Substitutions in an antibody Fv directed at a hydrogenase expression/formation protein

The binder covered a surface of the target, a hydrogenase expression/formation protein, formed by helices and their adjoining loops. Acidic side chains were plentiful there, interspersed with nonpolar groups and a few basic residues.

Target sequence: MSKAIKRLTNDLGYPLLDAASYDDFASAKGERVVFLTGDPVKNLETDDVAAILPELVQAFQYRFKPAVVDRAIEQSLRERYDVWPTPSLLFLRDGALIGAVPKVREWPDYLSEIKSILDRPQPATAQ

Starting Fv, heavy and light variable domains: VH: QVQLVQSGAEVKKPGASVKVSCKASGYTFLRFFINWMRQAPGQGLEWMGWIKPDDGDTKYADKFQGRVTFTLDTSISTAYMELSRLRSDDTAVYYCARGNARLGAFDYWGQGTLVTVSS VL: DVVMTQSPLSLPVTLGQPASISCRSSQSLSDSFLPAKLHWYLQKPGQSPQLLIYKASNRFSGVPDRFSGSGSGTDFTLKISRVEAEDVGVYYCMQNFQPPYTFGQGTKLEIK

Computed backbone of the complex, before any changes:
């Protein structure tokens, strides 16, 4: 993991989700954001998103709880949610994907895109 | 060493178009946004919009929507700004600048391109 | 649009003395106590702008520590603790909290 990602998990206490822990985190009630990092060596945007994510959590007043996805399960989650770009922020509500923000954005686009995602009605199949 | 080198000064007549180039070096071109600003003589700075080299997405300030187009040639790490239907009040120095999402600011600027619009 | 208002617009200063530039925005540039999306640039005579301060208070790489920024919400200040001849130019604040991104009118600092 890059230094920026280690700061999320080690300093800020974001869960690092593996095959054993992912479903419990994702299925919990409320809104979650899970960070699909991609390879931080090959994808230089990964560290930019890692630096921005805590600011987003704070800007939305901790409405959604953050976590980092272990690279070992990353491909299975990309398949599960049909979200392929990395880095990506995946937003979940009550266990269901409600939207994704791929790659890096300008700050106002993060705010408008995330607000749009959070304002979506509950998916028809989820609680 | 990060550099943005712009094309040379242009003199245009009203109604014409101008295309300014901005060649980037010293960094991974696809990682950073390119912003465009202008500065009329003796005036302040005005933001025109940005282009994202990674996917070509653009945002234009409403004032320039419909007259300005940002394009790329990623094979030579170059961004372009084209402004059409020029008026005398488009006379300005045009700047490209690298947008750094982590800093939230424009960290490196091109040297500027003077565009003079006169009859 | 967010209007950025700088004060003063002209700032004559004696070498070695402090200088202070105010920037006020028409609306808050901060979310939930985050550093404001407010940045300071210097345009030296005949040059393009250069970044001095980002997110209200962070010095960009290579900027001397005599430059400092402060403020939150709508009121921001750039300070130079001891003005040097190379500090002459026009100072701009800029916000990119929301589009269109806007600059203040500029403050011309000159040695008297």
């Amino acid at each position: 993991m890059s230094k920026a990602i280690k700061r999320l998990t080690n300093d800020l206490g974001y869960p690092l989700l593996d095959a054993a822990s992912y479903d419990d985190f994702a299925s919990a009630k409320g809104e979650r954001v899970v960070f699909l990092t991609g390879d931080p060596v090959k994808n230089l945007e990964t560290d930019d998103v890692a630096a921005i994510l805590p600011e987003l959590v704070q800007a939305f007043q901790y409405r959604f709880k953050p976590a980092v996805v272990d690279r070992a399960i990353e491909q299975s989650l990309r398949e599960r949610y049909d979200v392929w770009p990395t880095p990506s922020l995946l937003f979940l509500r009550d266990g269901a994907l409600i939207g994704a923000v791929p790659k890096v954005r300008e700050w106002p686009d993060y705010l408008s895109e995330i607000k749009s995602i959070l304002d979506r009605p509950q998916p028809a199949t989820a609680q | 060493q990060v550099q943005l080198v712009q094309s040379g000064a242009e003199v245009k007549k009203p109604g014409a178009s101008v295309k300014v180039s901005c060649k980037a070096s010293g960094y991974t071109f696809l990682r950073f946004f390119i912003n465009w600003m202008r500065q009329a003589p003796g005036q302040g700075l005005e933001w025109m919009g940005w282009i994202k080299p990674d996917d070509g997405d653009t945002k234009y300030a409403d004032k320039f929507q419909g007259r300005v187009t940002f394009t790329l040639d990623t094979s030579i790490s170059t961004a372009y700004m084209e402004l059409s239907r020029l008026r005398s009040d488009d006379t300005a120095v045009y700047y490209c600048a690298r947008g750094n999402a982590r800093l939230g600011a424009f960290d490196y600027w091109g040297q500027g391109t003077l565009v003079t619009v006169s009859s | 649009d967010v209007v950025m208002t700088q004060s003063p617009l002209s700032l004559p200063v004696t070498l070695g003395q402090p200088a202070s530039i105010s920037c006020r925005s028409s609306q808050s540039l901060s979310d939930s106590f985050l550093p404001a999306k407010l940045h300071w640039y210097l345009q030296k005579p005949g040059q393009s702008p250069q970044l001095l301060i980002y997110k209200a208070s962070n010095r960009f790489s290579g900027v001397p520590d005599r430059f400092s920024g402060s403020g939150s919400g709508t009121d921001f200040t750039l300070k130079i603790s001891r003005v040097e001849a190379e500090d002459v130019g026009v100072y701009y604040c800029m916000q990119n909290f929301q589009p269109p991104y806007t600059f203040g009118q500029g403050t011309k600092l000159e040695i008297k």

Binder residues are labelled heavy or light, and unlabelled residues belong to the target. Numbering is sequential along each chain. All structures and binding effects were model predictions, and experiments might show otherwise.

1. The substitution light Lys37→Met replaced a CDR-L1 lysine that formed a salt bridge with Glu55 and lay against Trp107. With methionine present, the binder's hold was predicted to loosen, and the starting design was kept. Light Met37 still touched Trp107, but the salt bridge was gone. Nearby, light Asp31 lost its contacts and light Leu34 exchanged Glu55 for Leu111, suggesting that in this setting the lysine also helped position the loop.

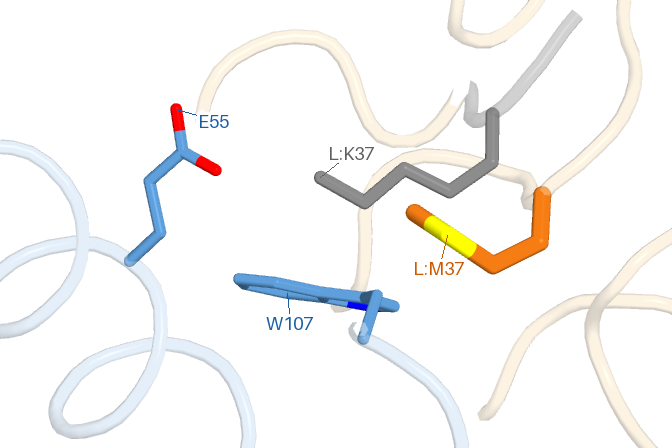
Light Lys37→Met is shown with Glu55 and Trp107, the old side chain in gray, the new one in orange and target residues in blue. Dashes in these pictures mark polar contacts in a single prediction; only those that persist from model to model count as bonds in the text.

2. Heavy Phe33→Glu replaced a CDR-H1 ring that rested on Val104, Arg105 and Glu106. Grafting it onto the starting design greatly weakened the predicted grip, and it was discarded. No reliable bound structure emerged. Glutamate probably sacrificed the ring's packing while bringing a negative charge close to Glu106.

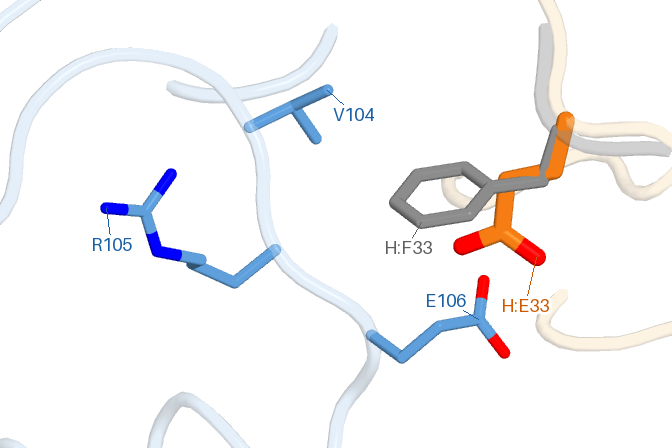
Heavy Phe33→Glu is overlaid on the earlier design's pose beside Val104, Arg105 and Glu106.

3. Light Ser32→Val was paired with light Asn96→Asp. The serine hydrogen-bonded to the Gln58 backbone, while the asparagine, in CDR-L3, only grazed Glu106 and Pro108. If both changes were made, the prediction indicated, binding would be severely compromised, so neither was kept. The variant could not be placed on the target with confidence. Loss of the hydroxyl or repulsion from Glu106 could have been responsible, but the two effects were not separated.

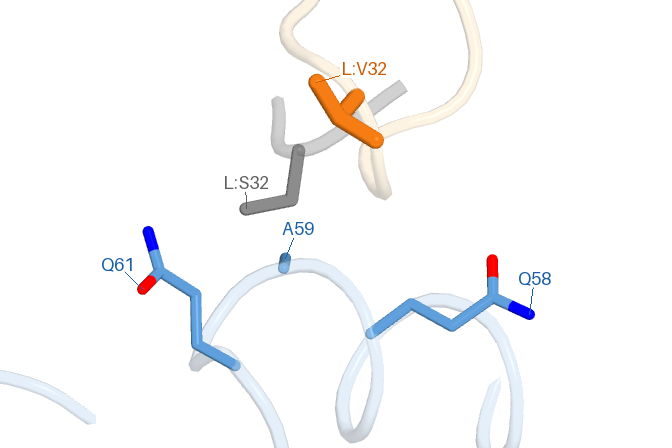
Light Ser32→Val is shown with Gln58, Ala59 and Gln61.

4. Heavy Trp50→His shrank a CDR-H2 ring that lay against Glu106. Introduced into the starting design, it produced a loss in computed binding and was set aside. Histidine still touched Glu106 and added a hydrogen bond to it, but heavy Lys52 lost its bond to the Val104 backbone and no longer approached Arg105. The larger ring may have supported the local geometry in a way that the new bond could not replace.

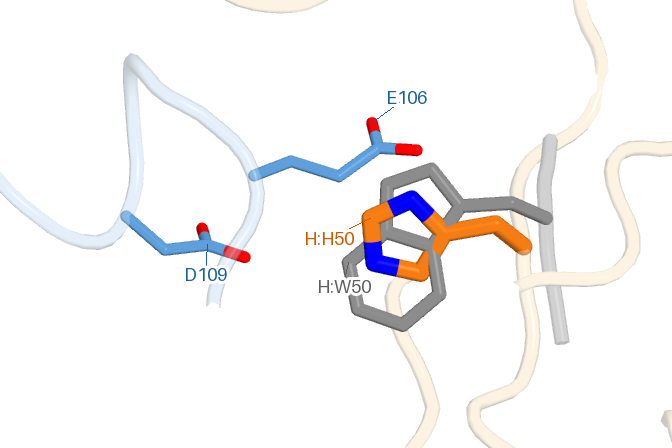
Heavy Trp50→His is shown with Glu106 and Asp109.

5. Heavy Ala101→Glu was combined with light Leu34→Met. The alanine, in CDR-H3, lightly brushed Ile52 and Val104, and the leucine contacted Glu55, Gln58, Ala59 and Trp107. With both substitutions present, the hold was expected to loosen sharply, and the pair was dropped. There was no dependable pose to inspect. Forcing a larger, charged group toward nonpolar residues was a plausible cause, although the methionine could have contributed.

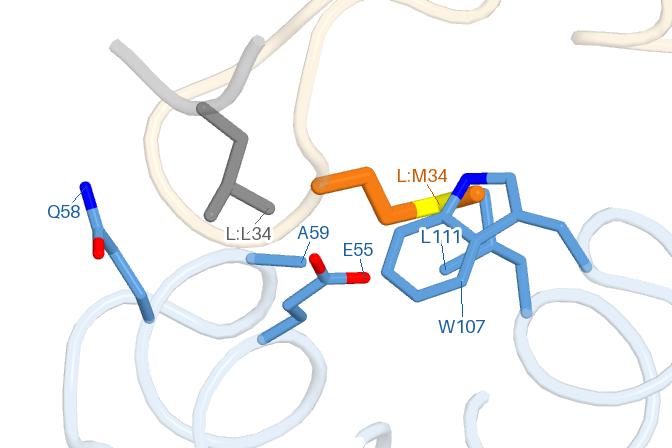
Light Leu34→Met is overlaid on the earlier design's pose beside Glu55, Gln58, Ala59, Trp107 and Leu111.

6. Light Lys37→Tyr and light Tyr101→Met replaced the lysine that met Glu55 and Trp107, along with a CDR-L3 tyrosine that hydrogen-bonded to Glu106 and rested on Pro108. Grafting them onto the starting design left the modelled grip far weaker, and neither was retained. The bound arrangement was uncertain. Giving up polar links to both glutamates probably hurt, though the share of each substitution was unknown.

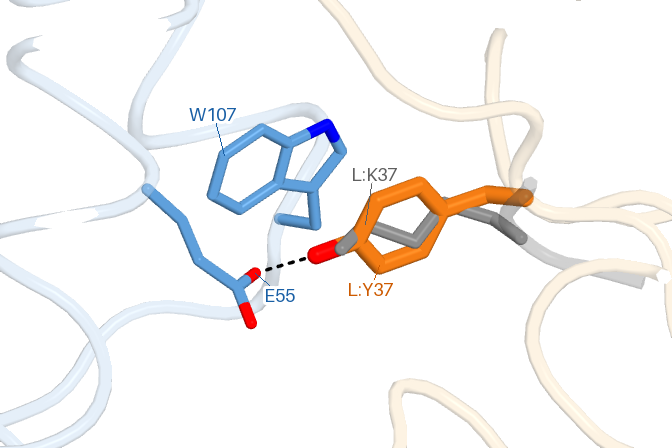
Light Lys37→Tyr is shown with Glu55 and Trp107.

7. Heavy Arg102→Ser shortened a CDR-H3 residue that formed a salt bridge with Asp48, hydrogen-bonded to the Asp47 backbone and packed against Asp47 and Ala51. Were this change made, binding was predicted to suffer badly, so arginine stayed. No trustworthy complex was obtained. Serine presumably lacked the reach to engage this helix, as well as the charge to complement it.

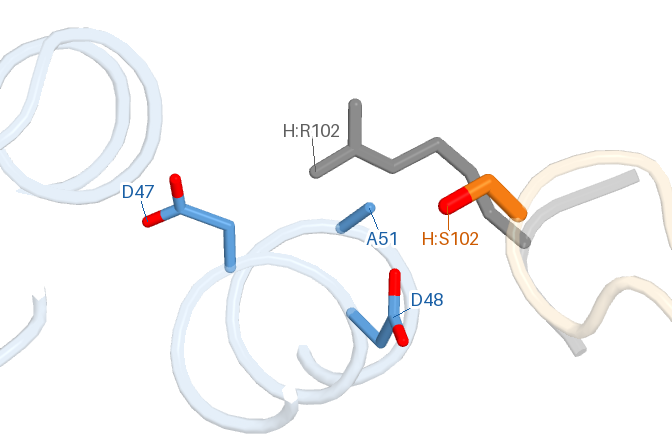
Heavy Arg102→Ser is overlaid on the earlier design's pose beside Asp47, Asp48 and Ala51.

8. Light Asp31→Leu replaced a CDR-L1 aspartate that touched Ala59 and hydrogen-bonded to Trp107. Introduced into the starting design, it produced a gain in predicted binding, and the variant became the best design so far. Leucine gave up the hydrogen bond but touched both Ala59 and Leu111, while light Ser32 gained packing and a hydrogen bond at Ala59. This nonpolar patch apparently suited a hydrocarbon better than a carboxylate, which is costly to strip of water.

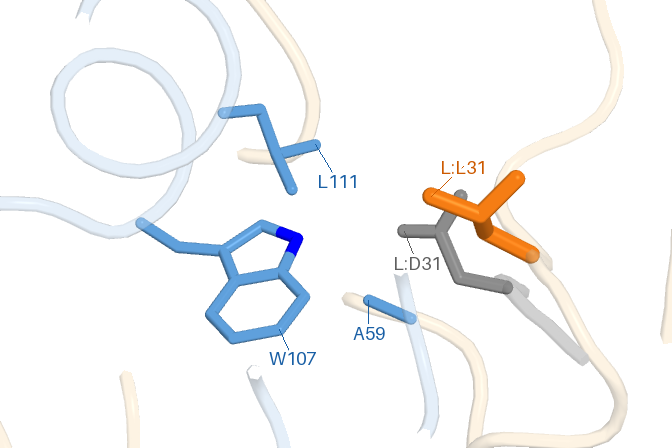
Light Asp31→Leu is shown with Ala59, Trp107 and Leu111.

9. Light Leu34→Ala trimmed the side chain lying across Glu55, Gln58, Ala59 and Trp107. Provided alanine was present, the hold was predicted to tighten, and it was carried forward. Alanine retained only Ala59 and Trp107, but light Ser32 now reached Gln61, light Pro35 met Glu55 and light Phe97 met Trp107. Light Ser32 lost hydrogen bonds involving Gln58 and Ala59, and heavy Arg102 lost its packing on Asp47. The benefit may have come from letting neighboring residues settle differently in this particular loop.

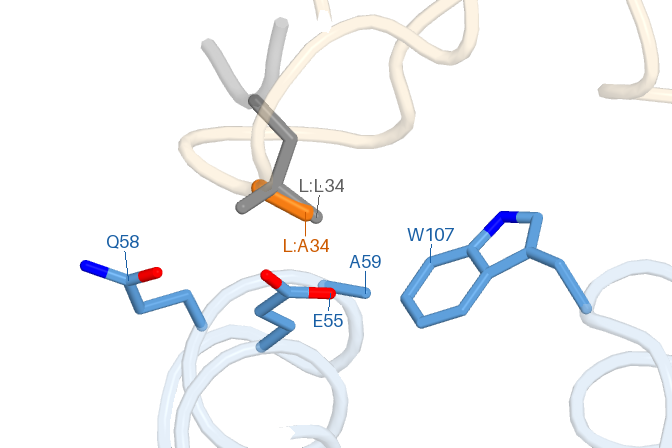
Light Leu34→Ala is shown with Glu55, Gln58, Ala59 and Trp107.

10. Light Lys37→Met returned alongside light Pro99→Tyr. The lysine engaged Glu55 and Trp107, and the proline, in CDR-L3, touched Pro108. Grafting the pair onto the best design so far improved its computed grip, and both were kept. Light Tyr99 packed against Pro108 and Asp109 and hydrogen-bonded to the latter, while light Met37 held Trp107 without the salt bridge. Light Ser32 lost its bond to the Gln58 backbone, and light Phe97 left Trp107. Because methionine alone had been unfavorable, the tyrosine's added contacts offered a plausible explanation, but CDR-L1 had changed since then and neither substitution could be credited separately.

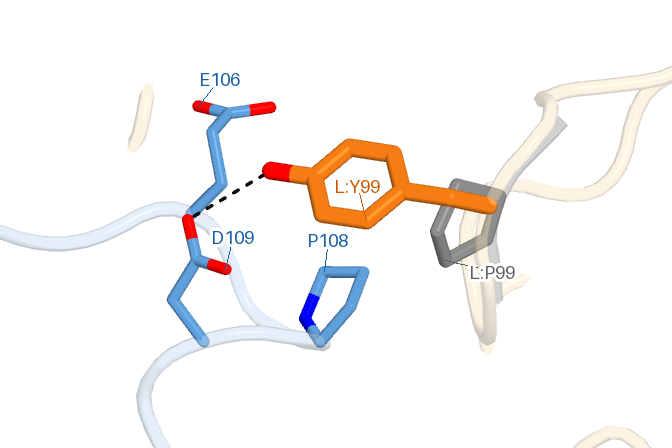
Light Pro99→Tyr is shown with Glu106, Pro108 and Asp109.

11. Heavy Lys52→Thr was paired with light Tyr101→Ser. The lysine, though close to the like-charged Arg105, formed a salt bridge with Glu45 and bonded to the Val104 backbone. The tyrosine engaged Glu106 and Pro108. If both were replaced, binding was expected to be compromised, and the variant was rejected. Neither small residue kept a steady contact. Heavy Phe33 gained Arg105, heavy Asp55 paired with Lys103 and light Leu31 shifted from Leu111 to Phe60, but these adjustments apparently failed to make up for the missing long side chains.

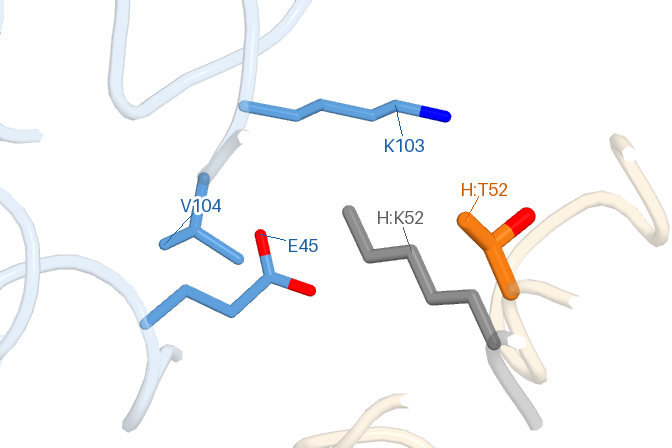
Heavy Lys52→Thr is shown with Glu45, Lys103 and Val104.

12. Heavy Arg31→Phe was combined with light Lys55→Leu. The arginine, in CDR-H1, lay against Leu44, bonded to its backbone and formed a salt bridge with Asp48. The lysine, in CDR-L2, paired with Glu55. Introduced into the best design so far, the substitutions produced a loss in predicted binding and were not kept. Phenylalanine packed against Asn43 and Leu44, whereas leucine scarcely reached Glu55. Losing both salt bridges probably outweighed the added packing, which included heavy Ala101 on Asp48 and light Phe97 on Trp107.

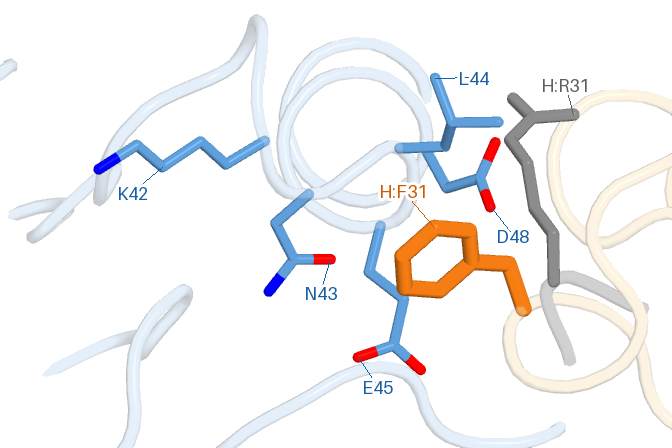
Heavy Arg31→Phe is shown with Lys42, Asn43, Leu44, Glu45 and Asp48.

13. Heavy Arg31→Phe was also tried with heavy Arg102→Tyr. The former arginine engaged Leu44 and Asp48, while the latter by now touched only Ala51. With both rings present, the hold was predicted to loosen, so the arginines remained. Phenylalanine again met Asn43 and Leu44, tyrosine preserved the Ala51 contact, and heavy Ala101 and light Phe97 gained the same packing as in variant 12. The shared loss of the Asp48 salt bridge suggested a common cause, although neither variant isolated it.

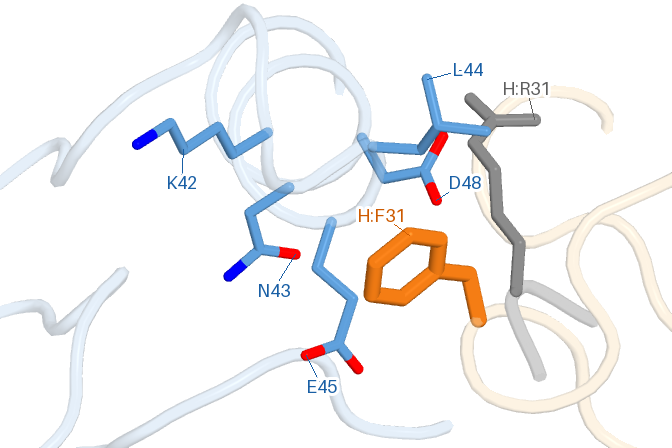
Heavy Arg31→Phe is drawn among Lys42, Asn43, Leu44, Glu45 and Asp48.

14. Light Ala34→Leu restored the original residue where alanine touched Ala59 and Trp107. Grafting it onto the best design so far left the modelled grip about the same, and alanine was retained. Leucine now only skimmed Gln58 and Ala59. Light Pro35 gained Trp107, light Leu31 moved from Leu111 to Phe60, and light Ser32 traded packing on Ala59 for a bond to its backbone. The loop seemed able to accommodate either size, so alanine's earlier advantage probably depended on its neighbors.

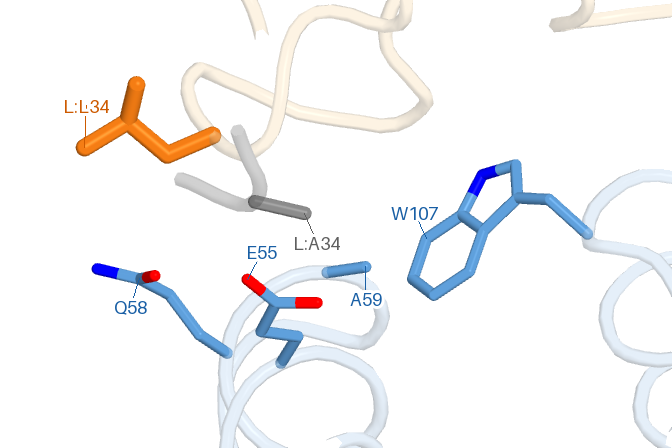
Light Ala34→Leu is shown with Glu55, Gln58, Ala59 and Trp107.

15. Light Ser32→Tyr enlarged a residue that touched Ala59 and Gln61. If it were made, predicted binding would be essentially untouched, and serine was kept. Tyrosine packed against Gln61 and hydrogen-bonded to it but no longer met Ala59, which appeared to be an even trade.

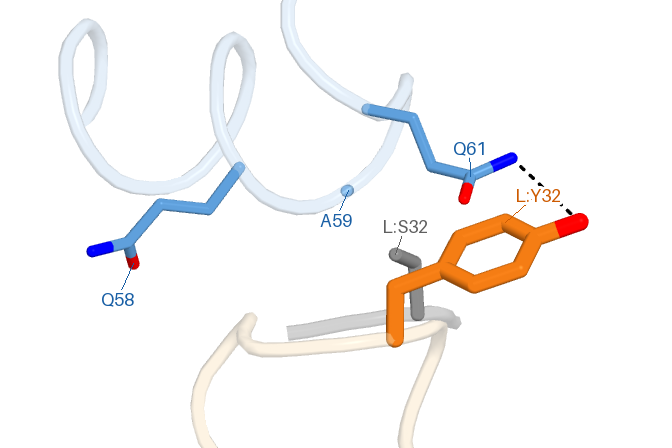
Light Ser32→Tyr is shown with Gln58, Ala59 and Gln61.

The best design overall was variant 10, which carried light Asp31→Leu, Leu34→Ala, Lys37→Met and Pro99→Tyr with an unchanged heavy chain. Its predicted binding was far better than that of the starting design, and its interface was modelled with confidence.

Final sequence: VH: QVQLVQSGAEVKKPGASVKVSCKASGYTFLRFFINWMRQAPGQGLEWMGWIKPDDGDTKYADKFQGRVTFTLDTSISTAYMELSRLRSDDTAVYYCARGNARLGAFDYWGQGTLVTVSS VL: DVVMTQSPLSLPVTLGQPASISCRSSQSLSLSFAPAMLHWYLQKPGQSPQLLIYKASNRFSGVPDRFSGSGSGTDFTLKISRVEAEDVGVYYCMQNFQYPYTFGQGTKLEIK

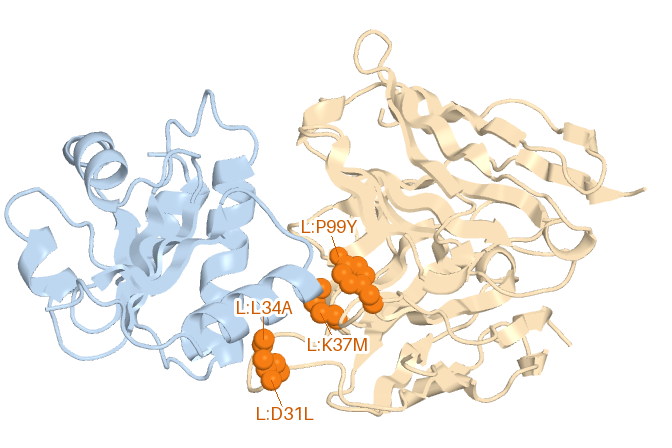
The whole final complex is shown with the target in pale blue, the binder in pale orange and the side chains that differ from the start as orange spheres.

On the heavy chain, the predictions favored large aromatic rings against the stretch from Val104 to Glu106, supplied by heavy Phe33 and Trp50. They also favored long basic side chains around the acidic surface: heavy Arg31 at Asp48, heavy Lys52 at Glu45, heavy Arg102 beside Ala51 and, from the other chain, light Lys55 at Glu55. Of these basic residues, only heavy Arg102 was tested alone.

The nonpolar patch of Ala59, Trp107 and Leu111 was best served by leucine at light 31. Alanine sufficed at light 34, light 32 accepted serine or tyrosine, and methionine at light 37 was favored only in company with other substitutions. Tyrosines at light 99 and 101, each judged within a pair, combined packing on Pro108 with hydrogen bonds to Asp109 and Glu106, respectively. The predictions argued against adding acidic groups near Val104 and Glu106, shrinking the aromatic or basic anchors, and exchanging salt bridges for nonpolar contact alone.